# Shaping a nanobody against a nucleotidyltransferase domain

Our target is a nucleotidyltransferase domain-containing protein from the Bacteroidota/Chlorobiota group: MYGLKSLEMKQIISVLEDFLEVEEAVIFGSRAMGNYRRSSDVDIALKGRLVNGEVTARVGAALNGLPGKPFRFDVVCYSELDNPVLIEHIGRVGQVLYRKRFAGFRLDPDSDYIR

Our starting binder is a nanobody of 126 residues: QVQLQESGGGLVQAGGSLRLSCAASGNTDRILISGWYRQAPGKERELVASIASTGYTDYADSVKGRFTISRDNAKNTVYLQMNSLKPEDTAVYYCAALAARSPYDPRSDDNGEIYWGQGTQVTVSS

Structure prediction before any mutation:
Amino acid sequence: MYGLKSLEMKQIISVLEDFLEVEEAVIFGSRAMGNYRRSSDVDIALKGRLVNGEVTARVGAALNGLPGKPFRFDVVCYSELDNPVLIEHIGRVGQVLYRKRFAGFRLDPDSDYIR
Amino acid sequence: QVQLQESGGGLVQAGGSLRLSCAASGNTDRILISGWYRQAPGKERELVASIASTGYTDYADSVKGRFTISRDNAKNTVYLQMNSLKPEDTAVYYCAALAARSPYDPRSDDNGEIYWGQGTQVTVSS
């Protein structure tokens, strides 16, 4: 999917799950349009009320820290975009690759924390 | 740090409607996802519906098409409109909110917290 191996997709999702602020991640660019190469960048827009430049930079660093990839991640904060061409592109071709779900959290009476 | 207050529960005949409200107060700016859980006697608490700050909604299969979750951001209030109620919908309904801790610490596995309301009884008679 998007020219990514199953293991690569699992690793990406695992990184995104570590960032509670990330409510949605939208893949765009060549990987969303289907005109990618194996080495094409993976373009990701992050959405969430607490996502800002700092959170975005940390997510980018974590994704680009994944070993053994012939490609890099280009991660942007959706709410801080001011380029109307890019905003239109994401709206037109963007596909949600990750959405944080409430149902996935444990309801342990002795724990208020999300893992 | 976040307080949730439910209202709108009660007794209703099968086929009827109720609207639950959940007013949030305190540090509400950190709430990422709000929702409703329910627990019937002898059963585990289950997710009924949720709404993310992005507007994305999710529903249990058993309530799809009958229940609608919505939010009024100006009032910090989440609603659950329950239509075509069945006796199987009888439960205590809990408002819940997932909030991000501050400051965020990437070295920690403790970055979020779930807050619960006190619960409101919904009873659907046949």

Let's look at the site, numbering each chain sequentially rather than by an antibody scheme. The target's Phe102 lies against the binder's Ile33, Tyr37, Ser50, Ala96, Leu98 and Ile114. Of the three binding loops, CDR1 reaches target Arg49 and Leu50, CDR2 meets the acidic target pair Glu23 and Glu24, and CDR3 covers target Leu20, Glu21 and the C-terminal tail.

Every structure and outcome here is a computed prediction, and none comes from an experiment. Each round makes substitutions in the best binder so far, which we call the reference.

## 1. Tyrosine 56 to arginine

We begin in CDR2, where Tyr56 rests against target Arg99. Following its substitution by arginine, the binder is predicted to hold the target far less tightly, and we keep the reference. No reliable pose emerges, but putting one positive charge beside another is a plausible cause.

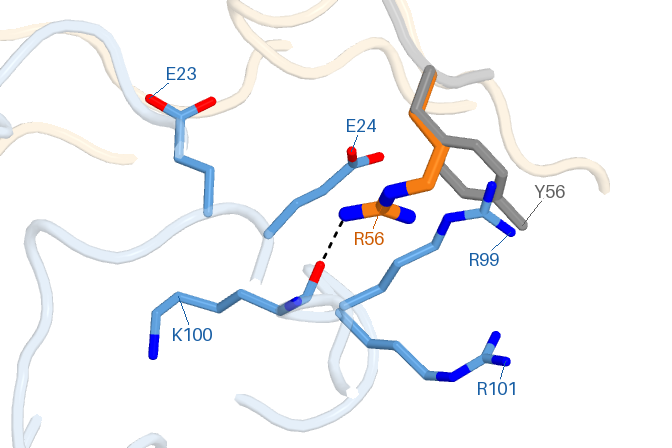
Tyrosine 56 to arginine, with the old side chain in gray, the new one in orange, and target residues including Glu24 and Arg99 in blue. Only one of the repeated predictions is pictured each time, with dashes for its possible hydrogen bonds; the discussion ignores those that don't recur across predictions.

## 2. Alanine 100 to tyrosine, tyrosine 104 to lysine

In CDR3, Ala100 grazes target Leu20 and Leu50, while Tyr104 leans on target Glu21. These two substitutions yield a much looser predicted binder, with no dependable placement on the target. The new ring may lack room, or lysine may replace aromatic packing poorly despite its complementary charge. We cannot separate the two.

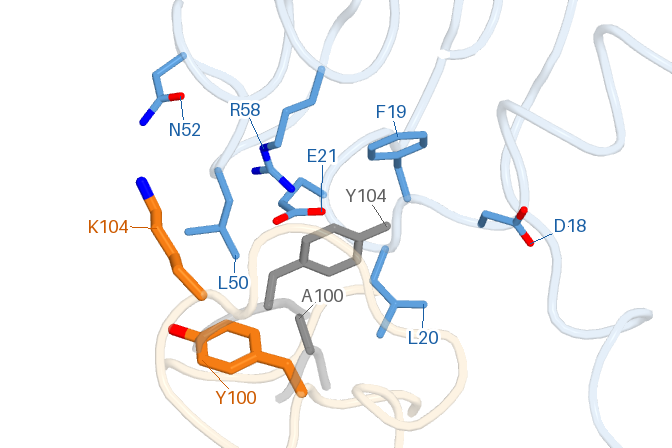
Alanine 100 to tyrosine and tyrosine 104 to lysine, with target Leu20, Glu21 and Leu50.

## 3. Serine 34 to glutamate

Ser34, in CDR1, only brushes target Phe102. The model says glutamate leaves the interface about as strong as before, so the reference stays.

Glu34 makes the same marginal contact, and a carboxylate has little to offer a phenyl ring. Elsewhere, CDR3 loses packing against target Tyr113 and Ile114 and a backbone hydrogen bond to the latter, at no evident cost.

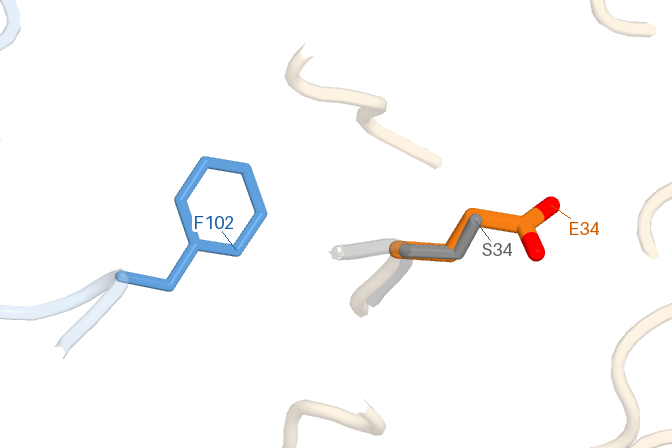
Serine 34 to glutamate, beside target Phe102.

## 4. Alanine 96 to isoleucine

Ala96 sits at the base of CDR3, against target Phe102. The binder with isoleucine here is predicted to be comparable to the reference, and we keep alanine.

Ile96 still meets the ring, while binder contacts with target Ala103, Tyr113 and Ile114 drop away. The extra bulk seems to be tolerated without adding anything overall.

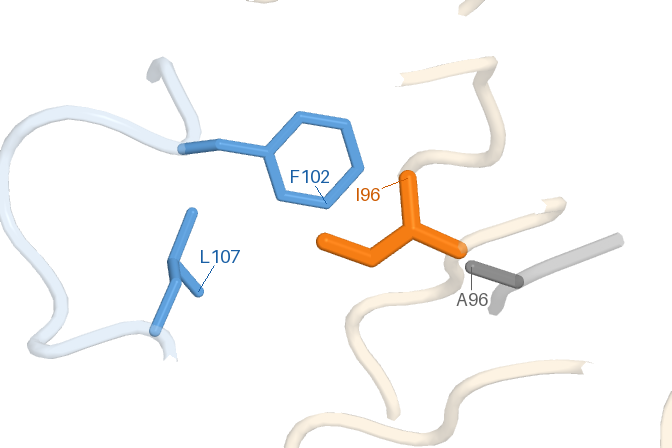
Alanine 96 to isoleucine, with target Phe102 and Leu107.

## 5. Arginine 101 to proline

Arg101, in CDR3, lies against target Tyr113 and hydrogen-bonds to it. Following the change to proline, binding is expected to be far weaker, and the pose becomes uncertain. Proline removes the long hydrogen-bonding side chain and restricts the backbone, so it may cost both a contact and the loop's shape.

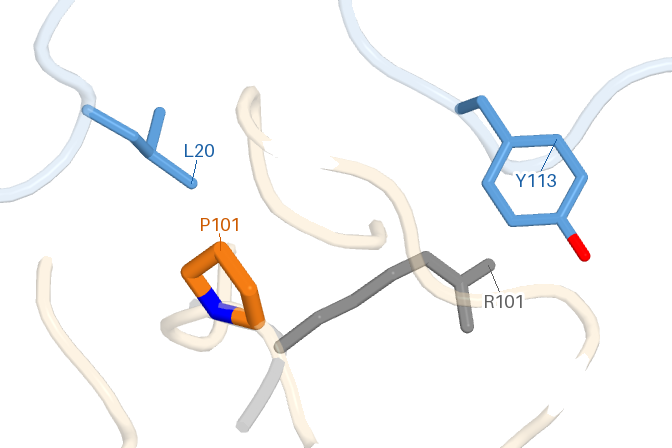
Arginine 101 to proline, laid onto the reference pose, with target Leu20 and Tyr113.

## 6. Aspartate 29 to tryptophan, serine 53 to tyrosine

Asp29, in CDR1, makes a backbone hydrogen bond to target Arg49. Ser53, in CDR2, touches that arginine and bonds to target Glu23 through both backbone and side chain.

The two aromatics, applied together, yield a far looser binder in the prediction. There is no trustworthy pose to inspect. Tyrosine probably cannot reproduce serine's short-range hydrogen bond, although the tryptophan could also be responsible.

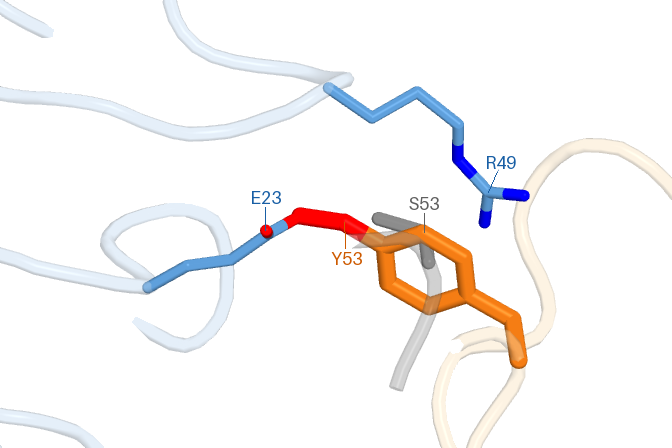
Serine 53 to tyrosine, with target Glu23 and Arg49.

## 7. Isoleucine 31 to arginine

Ile31, in CDR1, makes only glancing contact with target Arg49. The model says arginine greatly weakens the interface, and it finds no convincing pose. So slight a contact does not explain the loss. Charge repulsion is one possibility, and another is that isoleucine supports the loop.

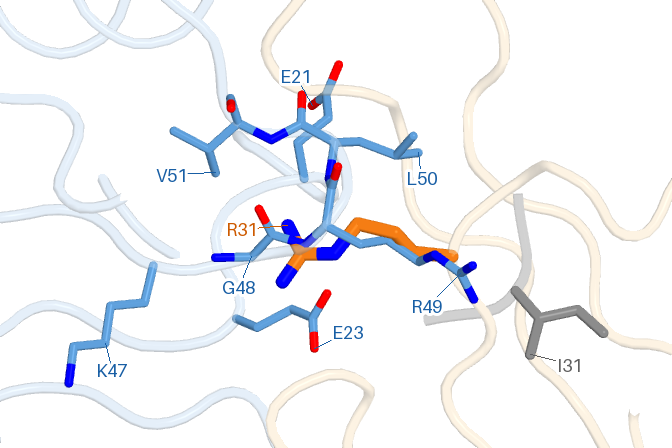
Isoleucine 31 to arginine, laid onto the reference pose, with target Lys47, Arg49 and Leu50.

## 8. Alanine 96 to tryptophan, glycine 112 to tyrosine

Both positions are in CDR3: Ala96 touches target Phe102, and Gly112 pairs backbone to backbone with target Ile114. The binder with both substitutions is a much weaker predicted hit than the reference, and cannot be placed reliably.

Tryptophan may overfill a space that accepts isoleucine, or the loop may need glycine's flexibility.

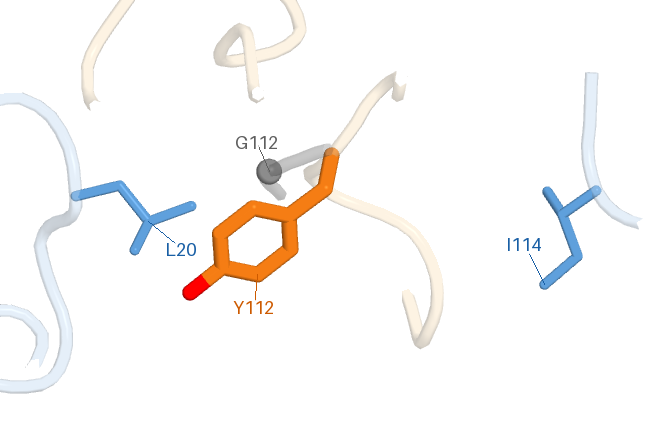
Glycine 112 to tyrosine, with target Leu20 and Ile114.

## 9. Serine 53 to lysine, arginine 101 to tyrosine

Ser53 hydrogen-bonds to target Glu23, and Arg101 to target Tyr113. Following these substitutions, modelled binding falls sharply, so our reference is still the starting design.

The pose is unresolved. Lysine near a glutamate sounds attractive, but it may be too long for serine's place. Every variant so far at either position fares badly, which suggests that the original hydrogen bonds matter without telling us which matters here.

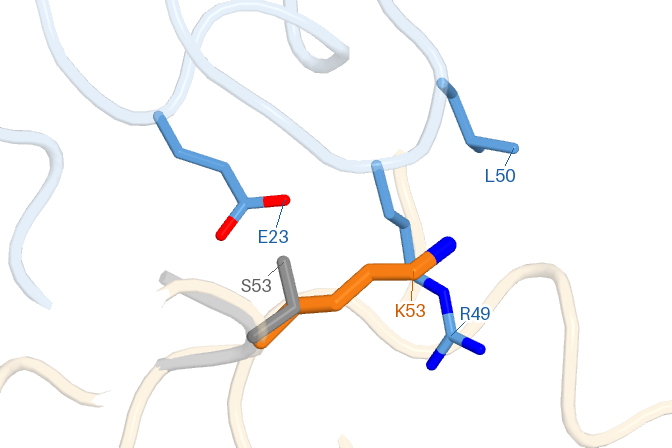
Serine 53 to lysine, laid onto the reference pose, with target Glu23, Arg49 and Leu50.

## 10. Aspartate 109 to arginine

Asp109, in CDR3, forms a salt bridge with target Arg115. Reversing its charge yields a far tighter predicted binder, which becomes the reference.

Arg109 changes partners and forms a salt bridge with target Asp18. The backbone of binder Pro106 gains a hydrogen bond to target Arg58, while binder Thr54 loses its packing against target Glu24. Both new partners lie in helices, which may anchor CDR3 more firmly than the last residue of the target chain can.

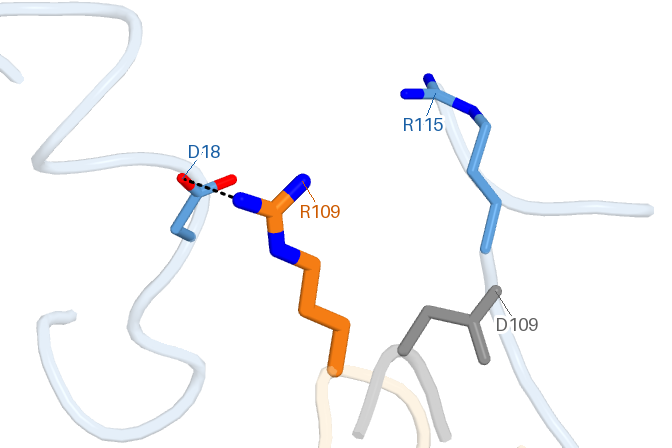
Aspartate 109 to arginine, with target Asp18 and Arg115.

## 11. Serine 34 to methionine

With Arg109 carried forward, we return to Ser34, at the fringe of target Phe102. The model says methionine leaves the interface essentially as it is, and we retain serine.

Met34 still scarcely reaches the ring. Since neither a charged nor a greasy side chain makes a difference, this position seems poorly placed to grip the target.

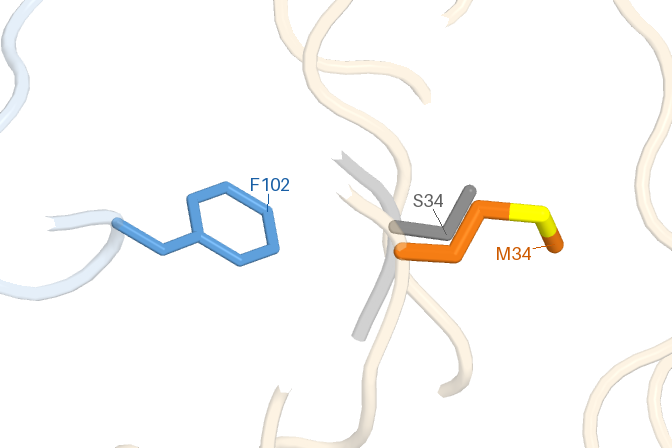
Serine 34 to methionine, beside target Phe102.

## 12. Tyrosine 56 to arginine

In the current reference, Tyr56 lies against both Glu24 and Arg99 of the target. The binder with arginine here is again a far weaker hit by prediction, with no settled pose. Any attraction to the glutamate apparently fails to make up for losing the ring and approaching another arginine.

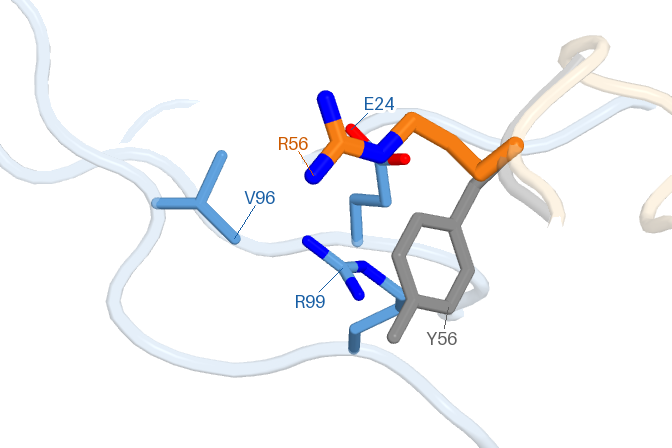
Tyrosine 56 to arginine, with target Glu24, Val96 and Arg99.

## 13. Leucine 98 to aspartate, arginine 109 to leucine

Leu98, in CDR3, nestles among target Leu20, Phe102 and Phe105, while Arg109 pairs with target Asp18. Following both substitutions, the binder is expected to bind much less tightly.

We have no credible pose, but two suspects. Aspartate brings a charge into a hydrophobic patch, where shedding water is costly, and leucine cannot form the salt bridge.

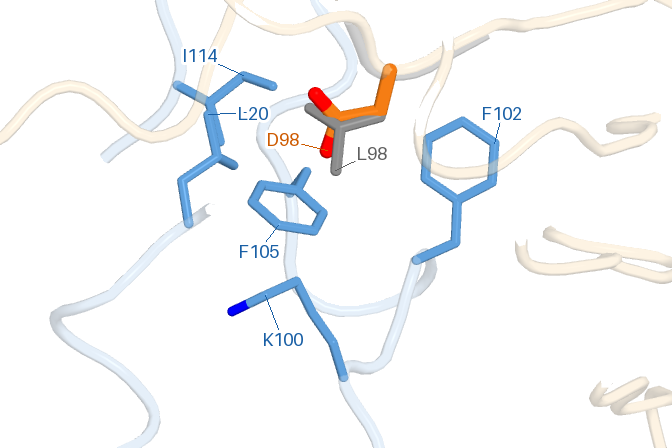
Leucine 98 to aspartate, laid onto the reference pose, with target Leu20, Phe102 and Phe105.

## 14. Threonine 54 to valine, arginine 107 to phenylalanine

Thr54, in CDR2, touches target Glu23 and Lys47, and hydrogen-bonds to target Glu23 by its backbone and Glu24 by its hydroxyl. Arg107, in CDR3, has no lasting target contact. Together, the substitutions yield a tighter computed binder, and we carry both forward.

Val54 gives up the hydroxyl's bond, keeps the other contacts and adds target Gly48. Phe107 finds no stable partner in this round. Closer packing at 54 or an indirect effect on CDR3 could account for the gain.

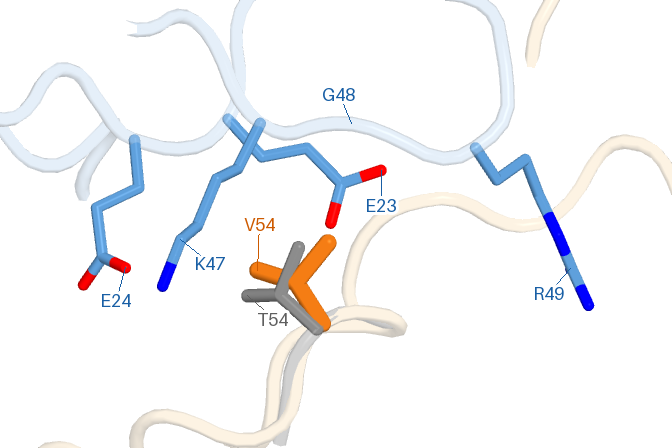
Threonine 54 to valine, with target Glu23, Glu24, Lys47 and Gly48.

## 15. Alanine 52 to leucine, aspartate 105 to threonine

Ala52, in CDR2, just reaches target Glu23, and Asp105, in CDR3, has no consistent partner. The model says this pair of substitutions strengthens the interface, giving us a new reference.

Leu52 lies against target Glu23 and Glu24, and Thr105 grazes target Glu21. The pose shifts: binder Ile33, Val54 and Leu98 gain target Arg101, Glu24 and Lys100 respectively, while binder Leu47 leaves target Ala103 and Tyr56 leaves target Glu23. Leucine may fill a gap, and removing a negative charge near a glutamate may also help.

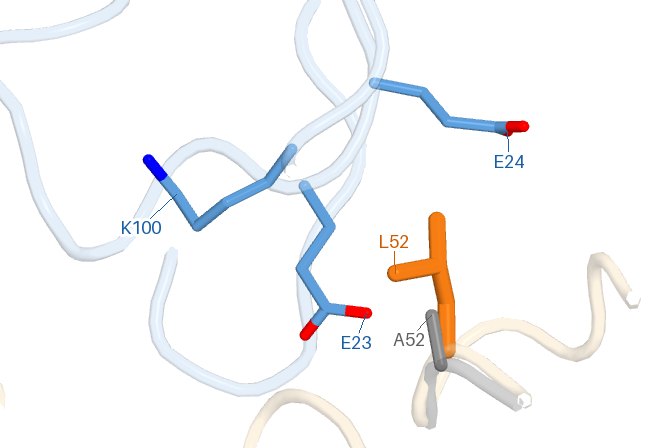
Alanine 52 to leucine, with target Glu23, Glu24 and Lys100.

## 16. Leucine 52 to phenylalanine

Leu52 now contacts target Glu23 and Glu24. The binder with phenylalanine in its place is predicted to be a much weaker hit, so leucine stays.

Phe52 keeps target Glu23 but trades Glu24 for Lys100. The pose moves again, undoing the gains at binder Ile33, Val54 and Leu98, although the framework picks up target Ala103 and Leu107. The rigid ring is probably too large for the fit that leucine allows.

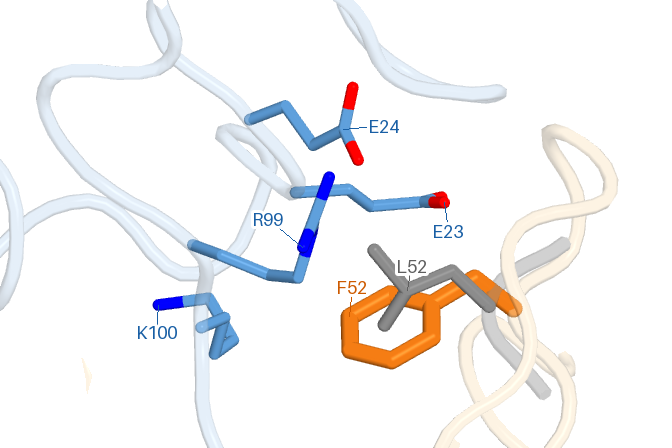
Leucine 52 to phenylalanine, with target Glu23, Glu24, Arg99 and Lys100.

## What this target wants from a binder

The best design comes from round 15 and carries Leu52, Val54, Thr105, Phe107 and Arg109. It is predicted to bind far better than the start, with a confidently modelled interface.

Here is its sequence: QVQLQESGGGLVQAGGSLRLSCAASGNTDRILISGWYRQAPGKERELVASILSVGYTDYADSVKGRFTISRDNAKNTVYLQMNSLKPEDTAVYYCAALAARSPYTPFSRDNGEIYWGQGTQVTVSS

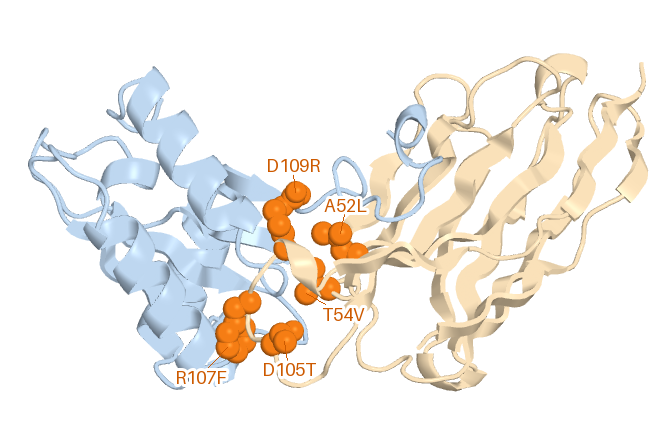
The whole final complex, with the target in pale blue, the binder in pale orange and the substituted side chains as orange spheres.

The predictions favor a largely hydrophobic cradle for target Phe102, built from binder Ile33, Tyr37, Leu47, Ala96, Leu98 and Ile114. Along target Glu23 and Glu24, they favor a small hydrogen-bonding Ser53 between aliphatic side chains at 52 and 54, a reminder that charged residues also offer carbon surfaces to pack against. Binder Tyr56 rests on target Arg99, and the CDR1 backbone holds target Arg49.

The clearest single gain is arginine at binder position 109. It first forms a salt bridge with target Asp18. In the final model it meets that residue through packing and a backbone hydrogen bond, and also reaches target Gly104 and Phe105. Nearby, binder Phe107 now engages target Glu21, though it, like Leu52, Val54 and Thr105, enters only as part of a pair.

The predictions argue against arginine at binder positions 31 and 56, proline at 101 and phenylalanine at 52. Less certainly, because the substitutions come in pairs, they disfavor large residues at 53, a charge at 98 and new aromatic bulk at 96, 100 or 112. Glutamate or methionine at 34, and isoleucine at 96, bring no predicted benefit.